Side-chain substitutions in a nanobody against a mycobacterial carrier domain

The target was a carrier domain-containing protein from Mycobacteriales, possibly a single domain of a larger chain. Its binding site placed acidic and basic side chains, hydrocarbon surfaces and exposed backbone close together on helices and loops. The chemical problem was to cover this mixed surface without stripping water from polar groups and leaving them with no partner.

Target sequence: MGSTNDAVTNIVIDELELEETIDSVDVDADLIDEYEADSLGLIQVLARLNKEIGVKIPRDQAGGLTTIRKIWDRVNTDLVASAS

Starting nanobody: QVQLVESGGGLVQAGGSLRLSCAASGRINSGYAIGWFRQAQGKEREFVATIALRDGSTYYTNSVKGRFTISRDDATNTVYLQMNSLKPEDTAIYYCAASRVLFGIISYSALGYAYWGQGTQVTVSS

All structures and effects on binding described here were computed, and none was measured. Residues are numbered sequentially along each chain, without an antibody numbering scheme. Every substitution was made in the binder, and each trial was compared with the parent, meaning the best design up to that point.

In the starting model, the binder's CDR3 loop supplied most of the interface, through residues from R100 to Y115. From CDR1, R27 lay against target E34 and Y32 hydrogen-bonded to target D30, while framework Q1 bonded to the backbone of target D28.

1. L102F+F103L+S109D, all in CDR3, was predicted to strengthen binding. Binder L102 had rested on target L42 and A62, and the larger F102 also reached S39 and I43. Next door, F103 had touched target S39, I43 and R59, whereas L103 kept only I43. D109 settled against target Q61, which serine had only grazed, and binder R100 lost its packing against target G63. Moving the aromatic ring along by one position may have seated it better on the hydrophobic patch, although no substitution was tested alone. All three were carried forward.

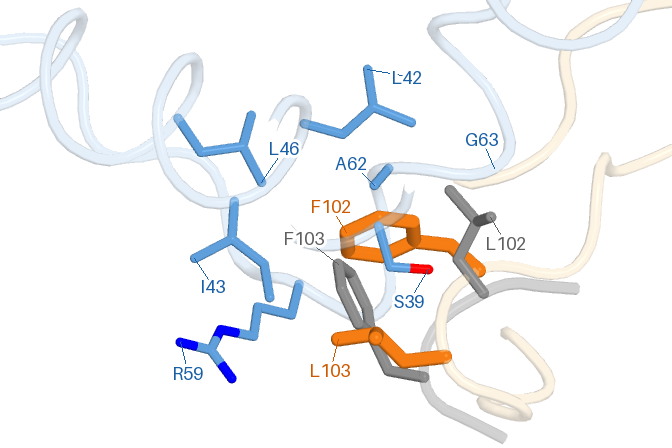
L102F+F103L near target S39, L42, I43, R59 and A62, with old side chains in gray, new ones in orange and target residues in blue. Here and below, any dashes link polar atoms that lie close in one sampled model; some don't hold up in repeat predictions, and the text doesn't count them.

2. L111I+Y113F was predicted to weaken binding greatly. In the parent's CDR3, L111 lay against target Q61 and Y113 scarcely reached target G64. The variant could not be placed reliably on the target. Branching closer to the backbone or losing a hydroxyl might have disturbed the loop's shape, but those modest contacts did not explain so large an effect. The parent was kept.

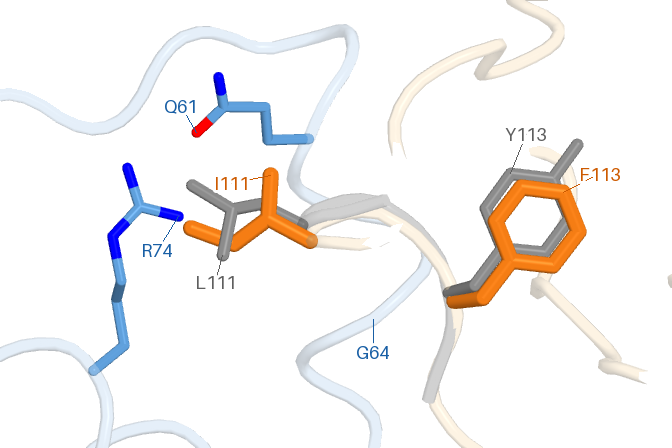
L111I+Y113F beside target Q61, G64 and R74.

3. With R27M, in CDR1, predicted binding was sharply reduced. Arginine had leaned on target E34, while methionine only brushed D33 and E34. A positive side chain suits such an acidic stretch even without a defined salt bridge, so lost electrostatic attraction was a plausible cause. The binder retained R27.

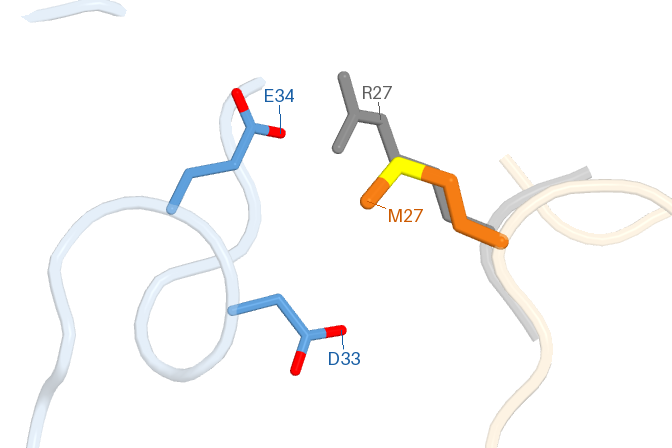
R27M next to target D33 and E34.

4. For S107N+L111S, the predicted effect was strongly negative. Binder S107 had hydrogen-bonded to the backbone of target D60, and L111 had covered target Q61. No dependable binding geometry emerged for the variant, which was discarded. Asparagine may have been too long for the bond that serine made, or serine too small and polar to replace leucine.

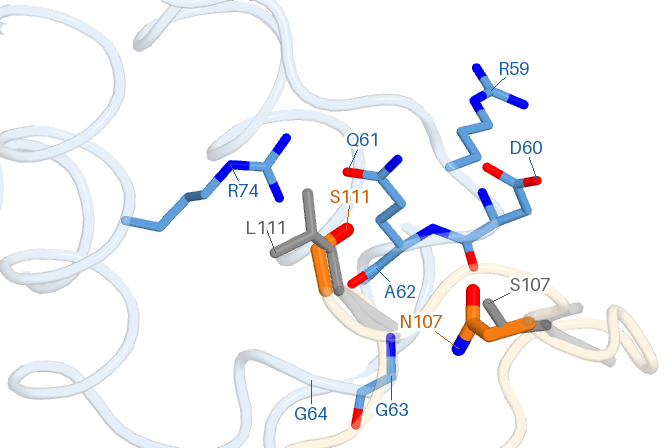
S107N+L111S superimposed on the parent's pose, near target D60, Q61 and G64.

5. The R27K+L103H+D109L variant was predicted to bind far more weakly. The parent residues had contacted target E34, I43 and Q61, respectively, but the new contacts were too uncertain to describe. Lysine preserved a positive charge, histidine put a polar ring where leucine had met a hydrocarbon surface, and leucine replaced a carboxylate. Any of these could have contributed, and none was kept.

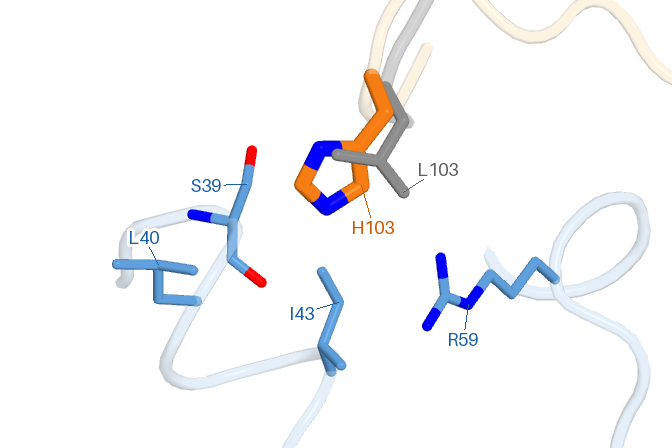
L103H overlaid on the parent's pose, with target S39, L40, I43 and R59.

6. R100F, in CDR3, improved predicted binding. Arginine had touched target I32 and formed a salt bridge with target D33. Phenylalanine gave up that bridge but lay against target I32, D38, L42 and G63, preserving the main-chain hydrogen bond to G63. CDR1 also gained contacts: binder N29 met target I32, and binder Y32 met target I32 and T66. Broader packing apparently outweighed the ion pair, which is reasonable because charged groups pay a price for leaving water. This variant became the parent.

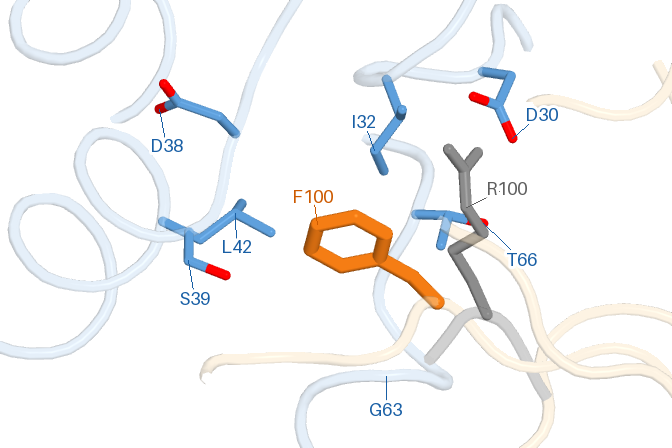
R100F among target I32, D38, L42 and G63.

7. Y115N left predicted binding essentially unchanged. Tyrosine, at the end of CDR3, had hydrogen-bonded to target D30 and T66, whereas asparagine bonded to target K70. Binder Q1 also gained a bond to target K70, but binder A114 lost its own bond there and its packing against target T66, and binder N29 lost contact with target I32. The gains and losses may have roughly cancelled. Y115 stayed in the parent.

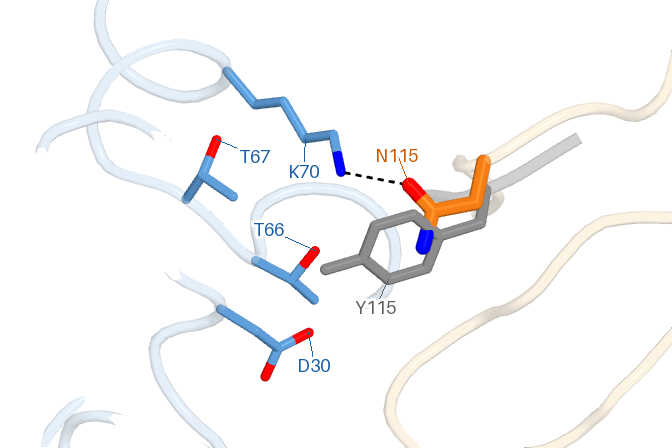
Y115N with target D30, T66, T67 and K70.

8. F100I+F102M+S107K was predicted to be very harmful. In the parent, both rings touched target L42, with F102 also spanning S39, I43, L46, R59 and A62, while binder S107 bonded to the backbone of target D60. The variant had no trustworthy pose and was dropped. Aliphatic side chains may have covered the patch less well than flat rings, and a long lysine was unlikely to reproduce serine's short hydrogen-bonding reach.

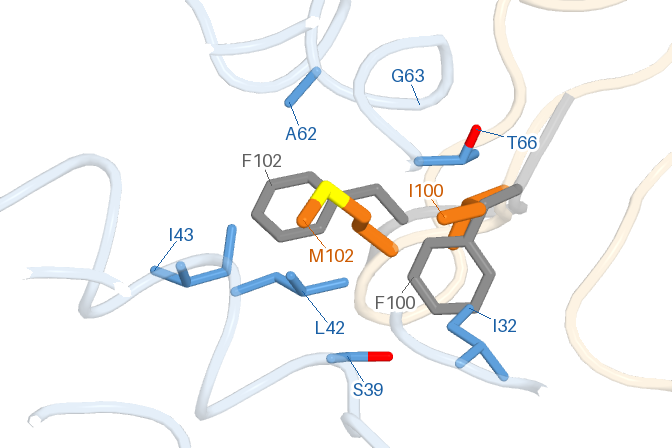
F100I+F102M near target I32, S39, L42, I43, A62 and G63.

9. Predicted binding was greatly reduced by S99K+F102N+S107Y, and the parent stood. Binder S99 had only skimmed target G63, whereas F102 covered the patch around target L42 and I43 and S107 bonded to target D60. The new interface could not be modelled with confidence. A small polar amide seemed a poor replacement for the ring, but enlarging either serine could also have caused crowding.

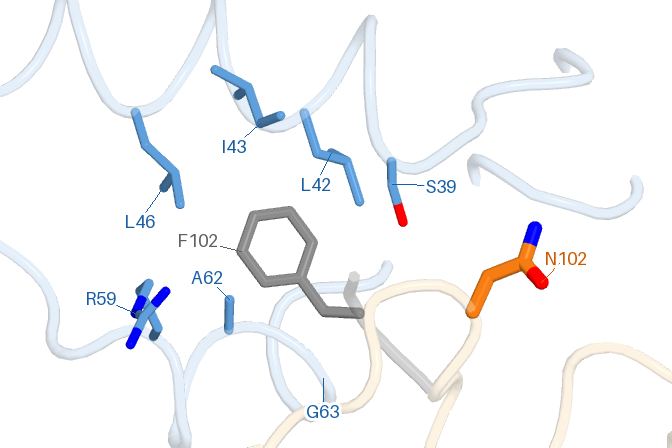
F102N placed on the parent's pose, facing target L42, I43, L46 and A62.

10. F100D+L111I had a strongly negative predicted effect and was set aside. Binder F100 had lain against target I32, D38 and L42, and L111 against target Q61; the variant's placement was uncertain. Aspartate would have brought a negative charge close to target D38 while removing hydrophobic cover. However, L111I had also been present in trial 2, so the loss could not be assigned to aspartate alone.

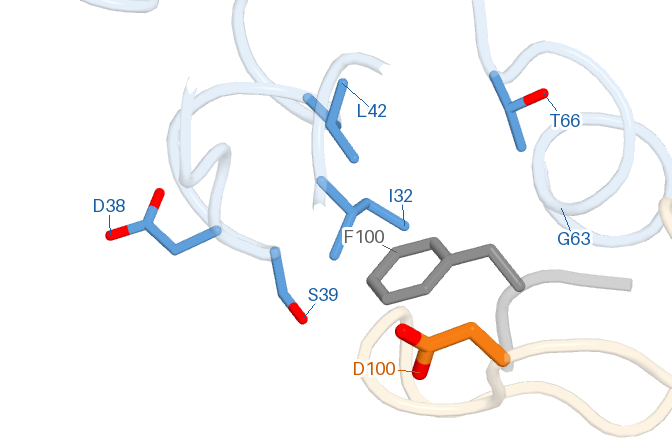
F100D beside target I32, D38, L42 and G63.

11. Y32N+F102Y+G112N was predicted to weaken binding severely. Binder Y32 had bonded to target D30 and touched I32 and T66, F102 had covered the hydrophobic patch, and G112 had shared a main-chain hydrogen bond with target G64. No reliable complex was obtained. Possible causes included the missing ring at position 32, a hydroxyl in nonpolar surroundings at 102, and the loss of glycine's backbone freedom at 112. The parent remained in place.

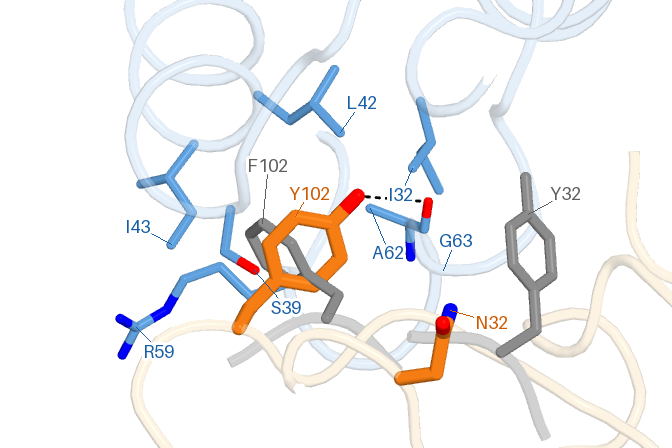
Y32N+F102Y near target I32, L42, I43 and R59.

12. The N29S+A110P variant was predicted to bind more tightly. In CDR1, N29 had touched target I32 and hydrogen-bonded to target D33, while S29 bonded to D33 through its backbone. Binder position 110 made no persistent target contact as either alanine or proline. Proline may have steadied CDR3 by restricting its backbone, but the contacts did not explain the gain or show which substitution produced it. Both passed into the new parent.

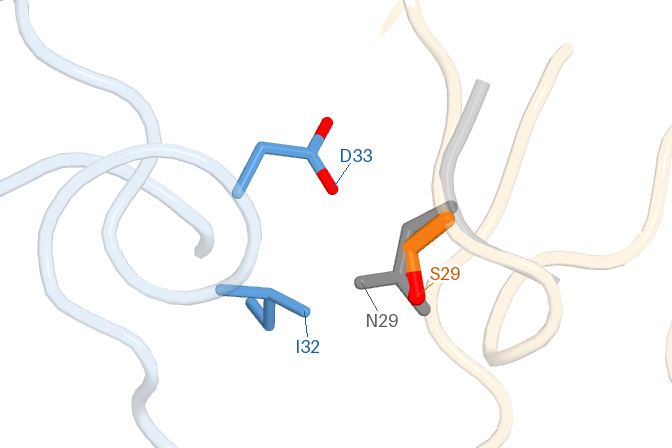
N29S alongside target I32 and D33.

13. With Y32F+Y113L+Y115H, predicted binding was much reduced. Binder Y32 and Y115 had both hydrogen-bonded to target D30, Y115 had also bonded to target T66, and Y113 had made only glancing contact with target G64. The variant's contacts could not be established. Phenylalanine lacks tyrosine's hydroxyl and histidine has a shorter reach, so target D30 may have lost its partners, though a change in loop shape from L113 was also possible. The tyrosines were retained.

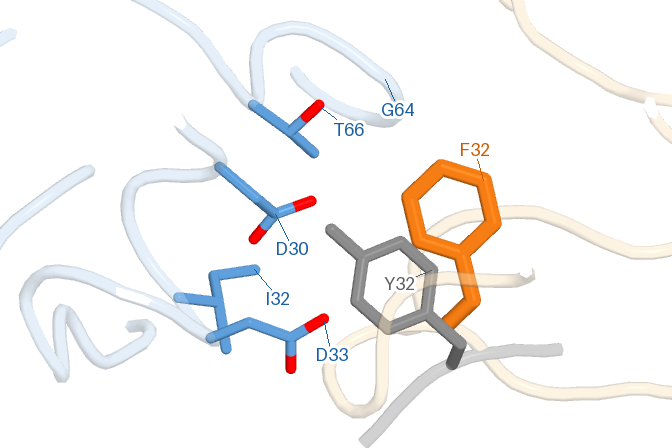
Y32F with target D30, I32, D33 and T66.

14. D109H was predicted to be harmless, with no clear gain. Aspartate had hydrogen-bonded to target Q61 but sat near the like charge of target D60. Histidine simply rested against Q61. Relief from repulsion may have offset the lost hydrogen bond, and the parent kept D109.

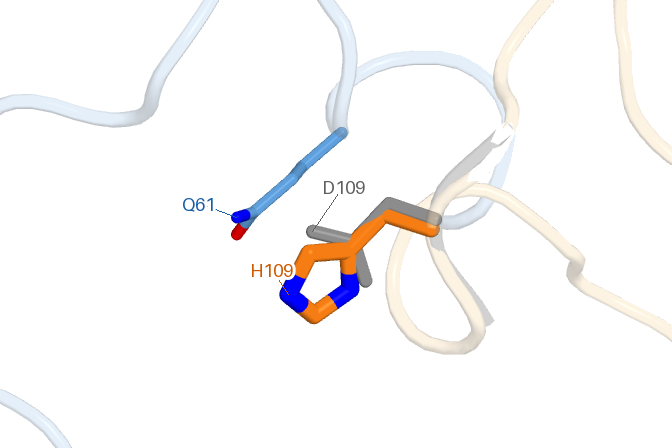
D109H beside target Q61.

15. S29N+S107D+L111R was predicted to be highly harmful and was not adopted. The parent residues had engaged target D33, D60 and Q61, respectively, but no convincing pose was found for the variant. Earlier parents had accommodated N29, which pointed toward the CDR3 substitutions. A charged aspartate could not donate serine's hydrogen bond and might have repelled target D60, while arginine replaced a compact nonpolar contact with a long, charged side chain.

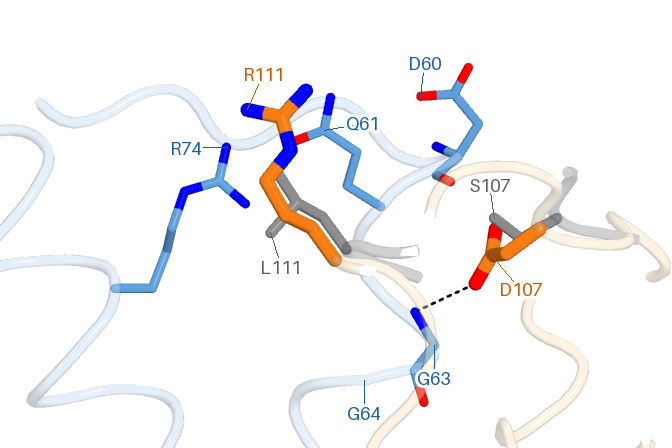
S107D+L111R near target D60, Q61, G64 and R74.

16. L103T reduced predicted binding. Leucine had lain against target S39 and I43 while its backbone hydrogen-bonded to S39. Threonine kept that bond and the I43 contact but no longer packed against S39. The shorter, more polar side chain probably covered this part of the helix less fully, and L103 was kept.

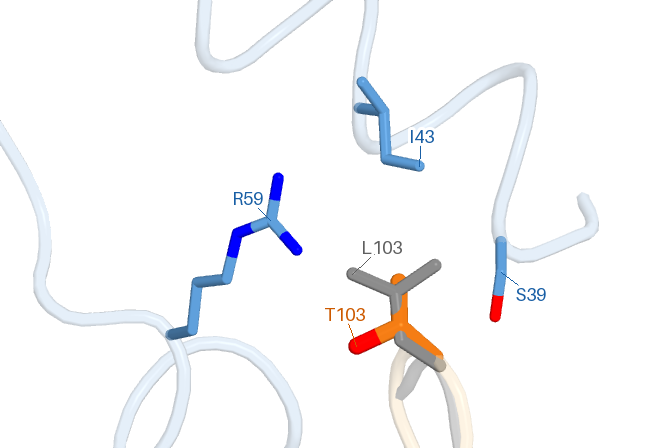
L103T facing target S39, I43 and R59.

17. For F100V, the predicted effect was strongly negative. Valine preserved the main-chain bond with target G63 but lost the ring's packing against target I32, D38, S39, L42 and G63. Binder S29 also lost its bond to target D33, and binder Y32 its packing against target I32 and T66. Together with trial 6, this suggested that hydrophobicity alone was insufficient: the ring's size and shape seemed both to fill the site and to support CDR1. F100 remained.

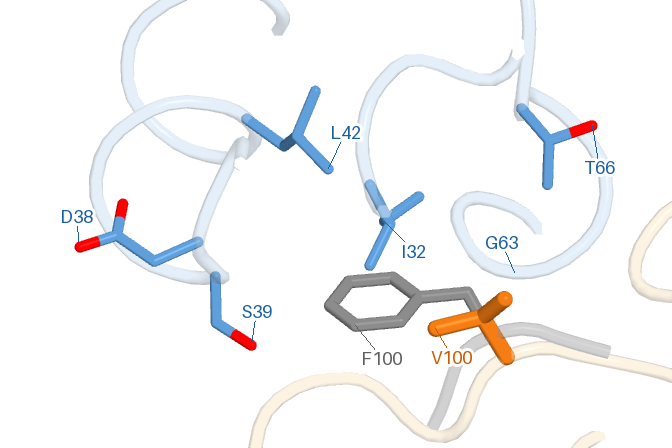
F100V among target I32, D38, S39, L42 and G63.

18. L103R+L111P was predicted to weaken binding greatly. R103 retained leucine's contacts with target S39 and I43, and P111 still touched target Q61, although binder D109 lost its hydrogen bond to Q61. These small differences did not readily account for the size of the effect. A charge against target I43 or backbone strain from proline might have been costly even with the contacts preserved. Neither substitution was kept.

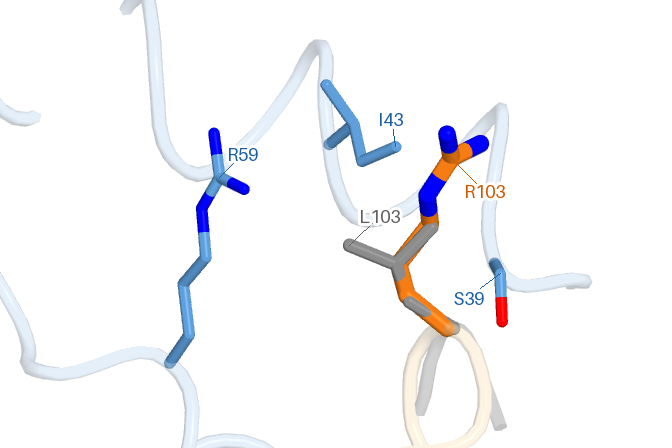
L103R next to target S39, I43 and R59.

The best design overall came from trial 12. It carried N29S+R100F+L102F+F103L+S109D+A110P and was predicted to bind far more tightly than the starting nanobody, with a confidently modelled interface.

Final nanobody: QVQLVESGGGLVQAGGSLRLSCAASGRISSGYAIGWFRQAQGKEREFVATIALRDGSTYYTNSVKGRFTISRDDATNTVYLQMNSLKPEDTAIYYCAASFVFLGIISYDPLGYAYWGQGTQVTVSS

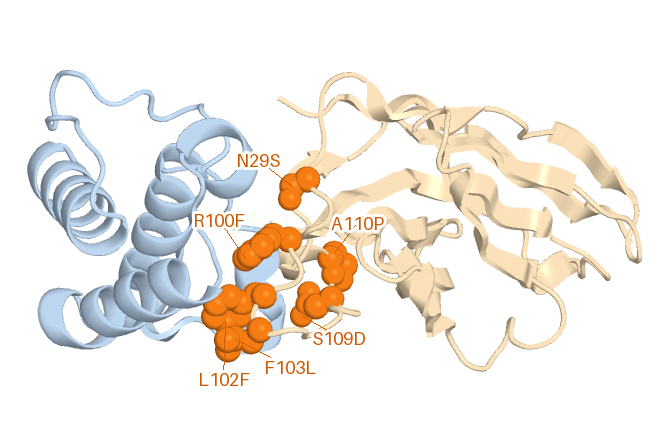
The whole final complex, with the target in pale blue, the binder in pale orange and side chains that differ from the start as orange spheres.

Against this target, the predictions favored a hydrophobic CDR3 center, with binder F100 over target I32, L42 and G63, F102 across target L42, I43, L46 and A62, and L103 against target S39 and I43. The evidence was clearest at position 100, where phenylalanine outperformed both arginine and valine, and at 103, where leucine outperformed threonine. Support for F102, as for S29 and P110, came only from combined substitutions.

Around that center, the favored design paired binder Y32 and Y115 with target D30, a small S107 with the backbone of target D60, L111 with target Q61, and G112 with the backbone of target G64. Arginine was preferred to methionine at binder position 27, although it was not among the final contacts. Position 109 accepted histidine and position 115 accepted asparagine with little predicted change. The predictions argued against small, polar or charged replacements in the hydrophobic center. They also disfavored every variant that altered binder Y32, S107, L111 or Y113, though none of those positions was changed alone.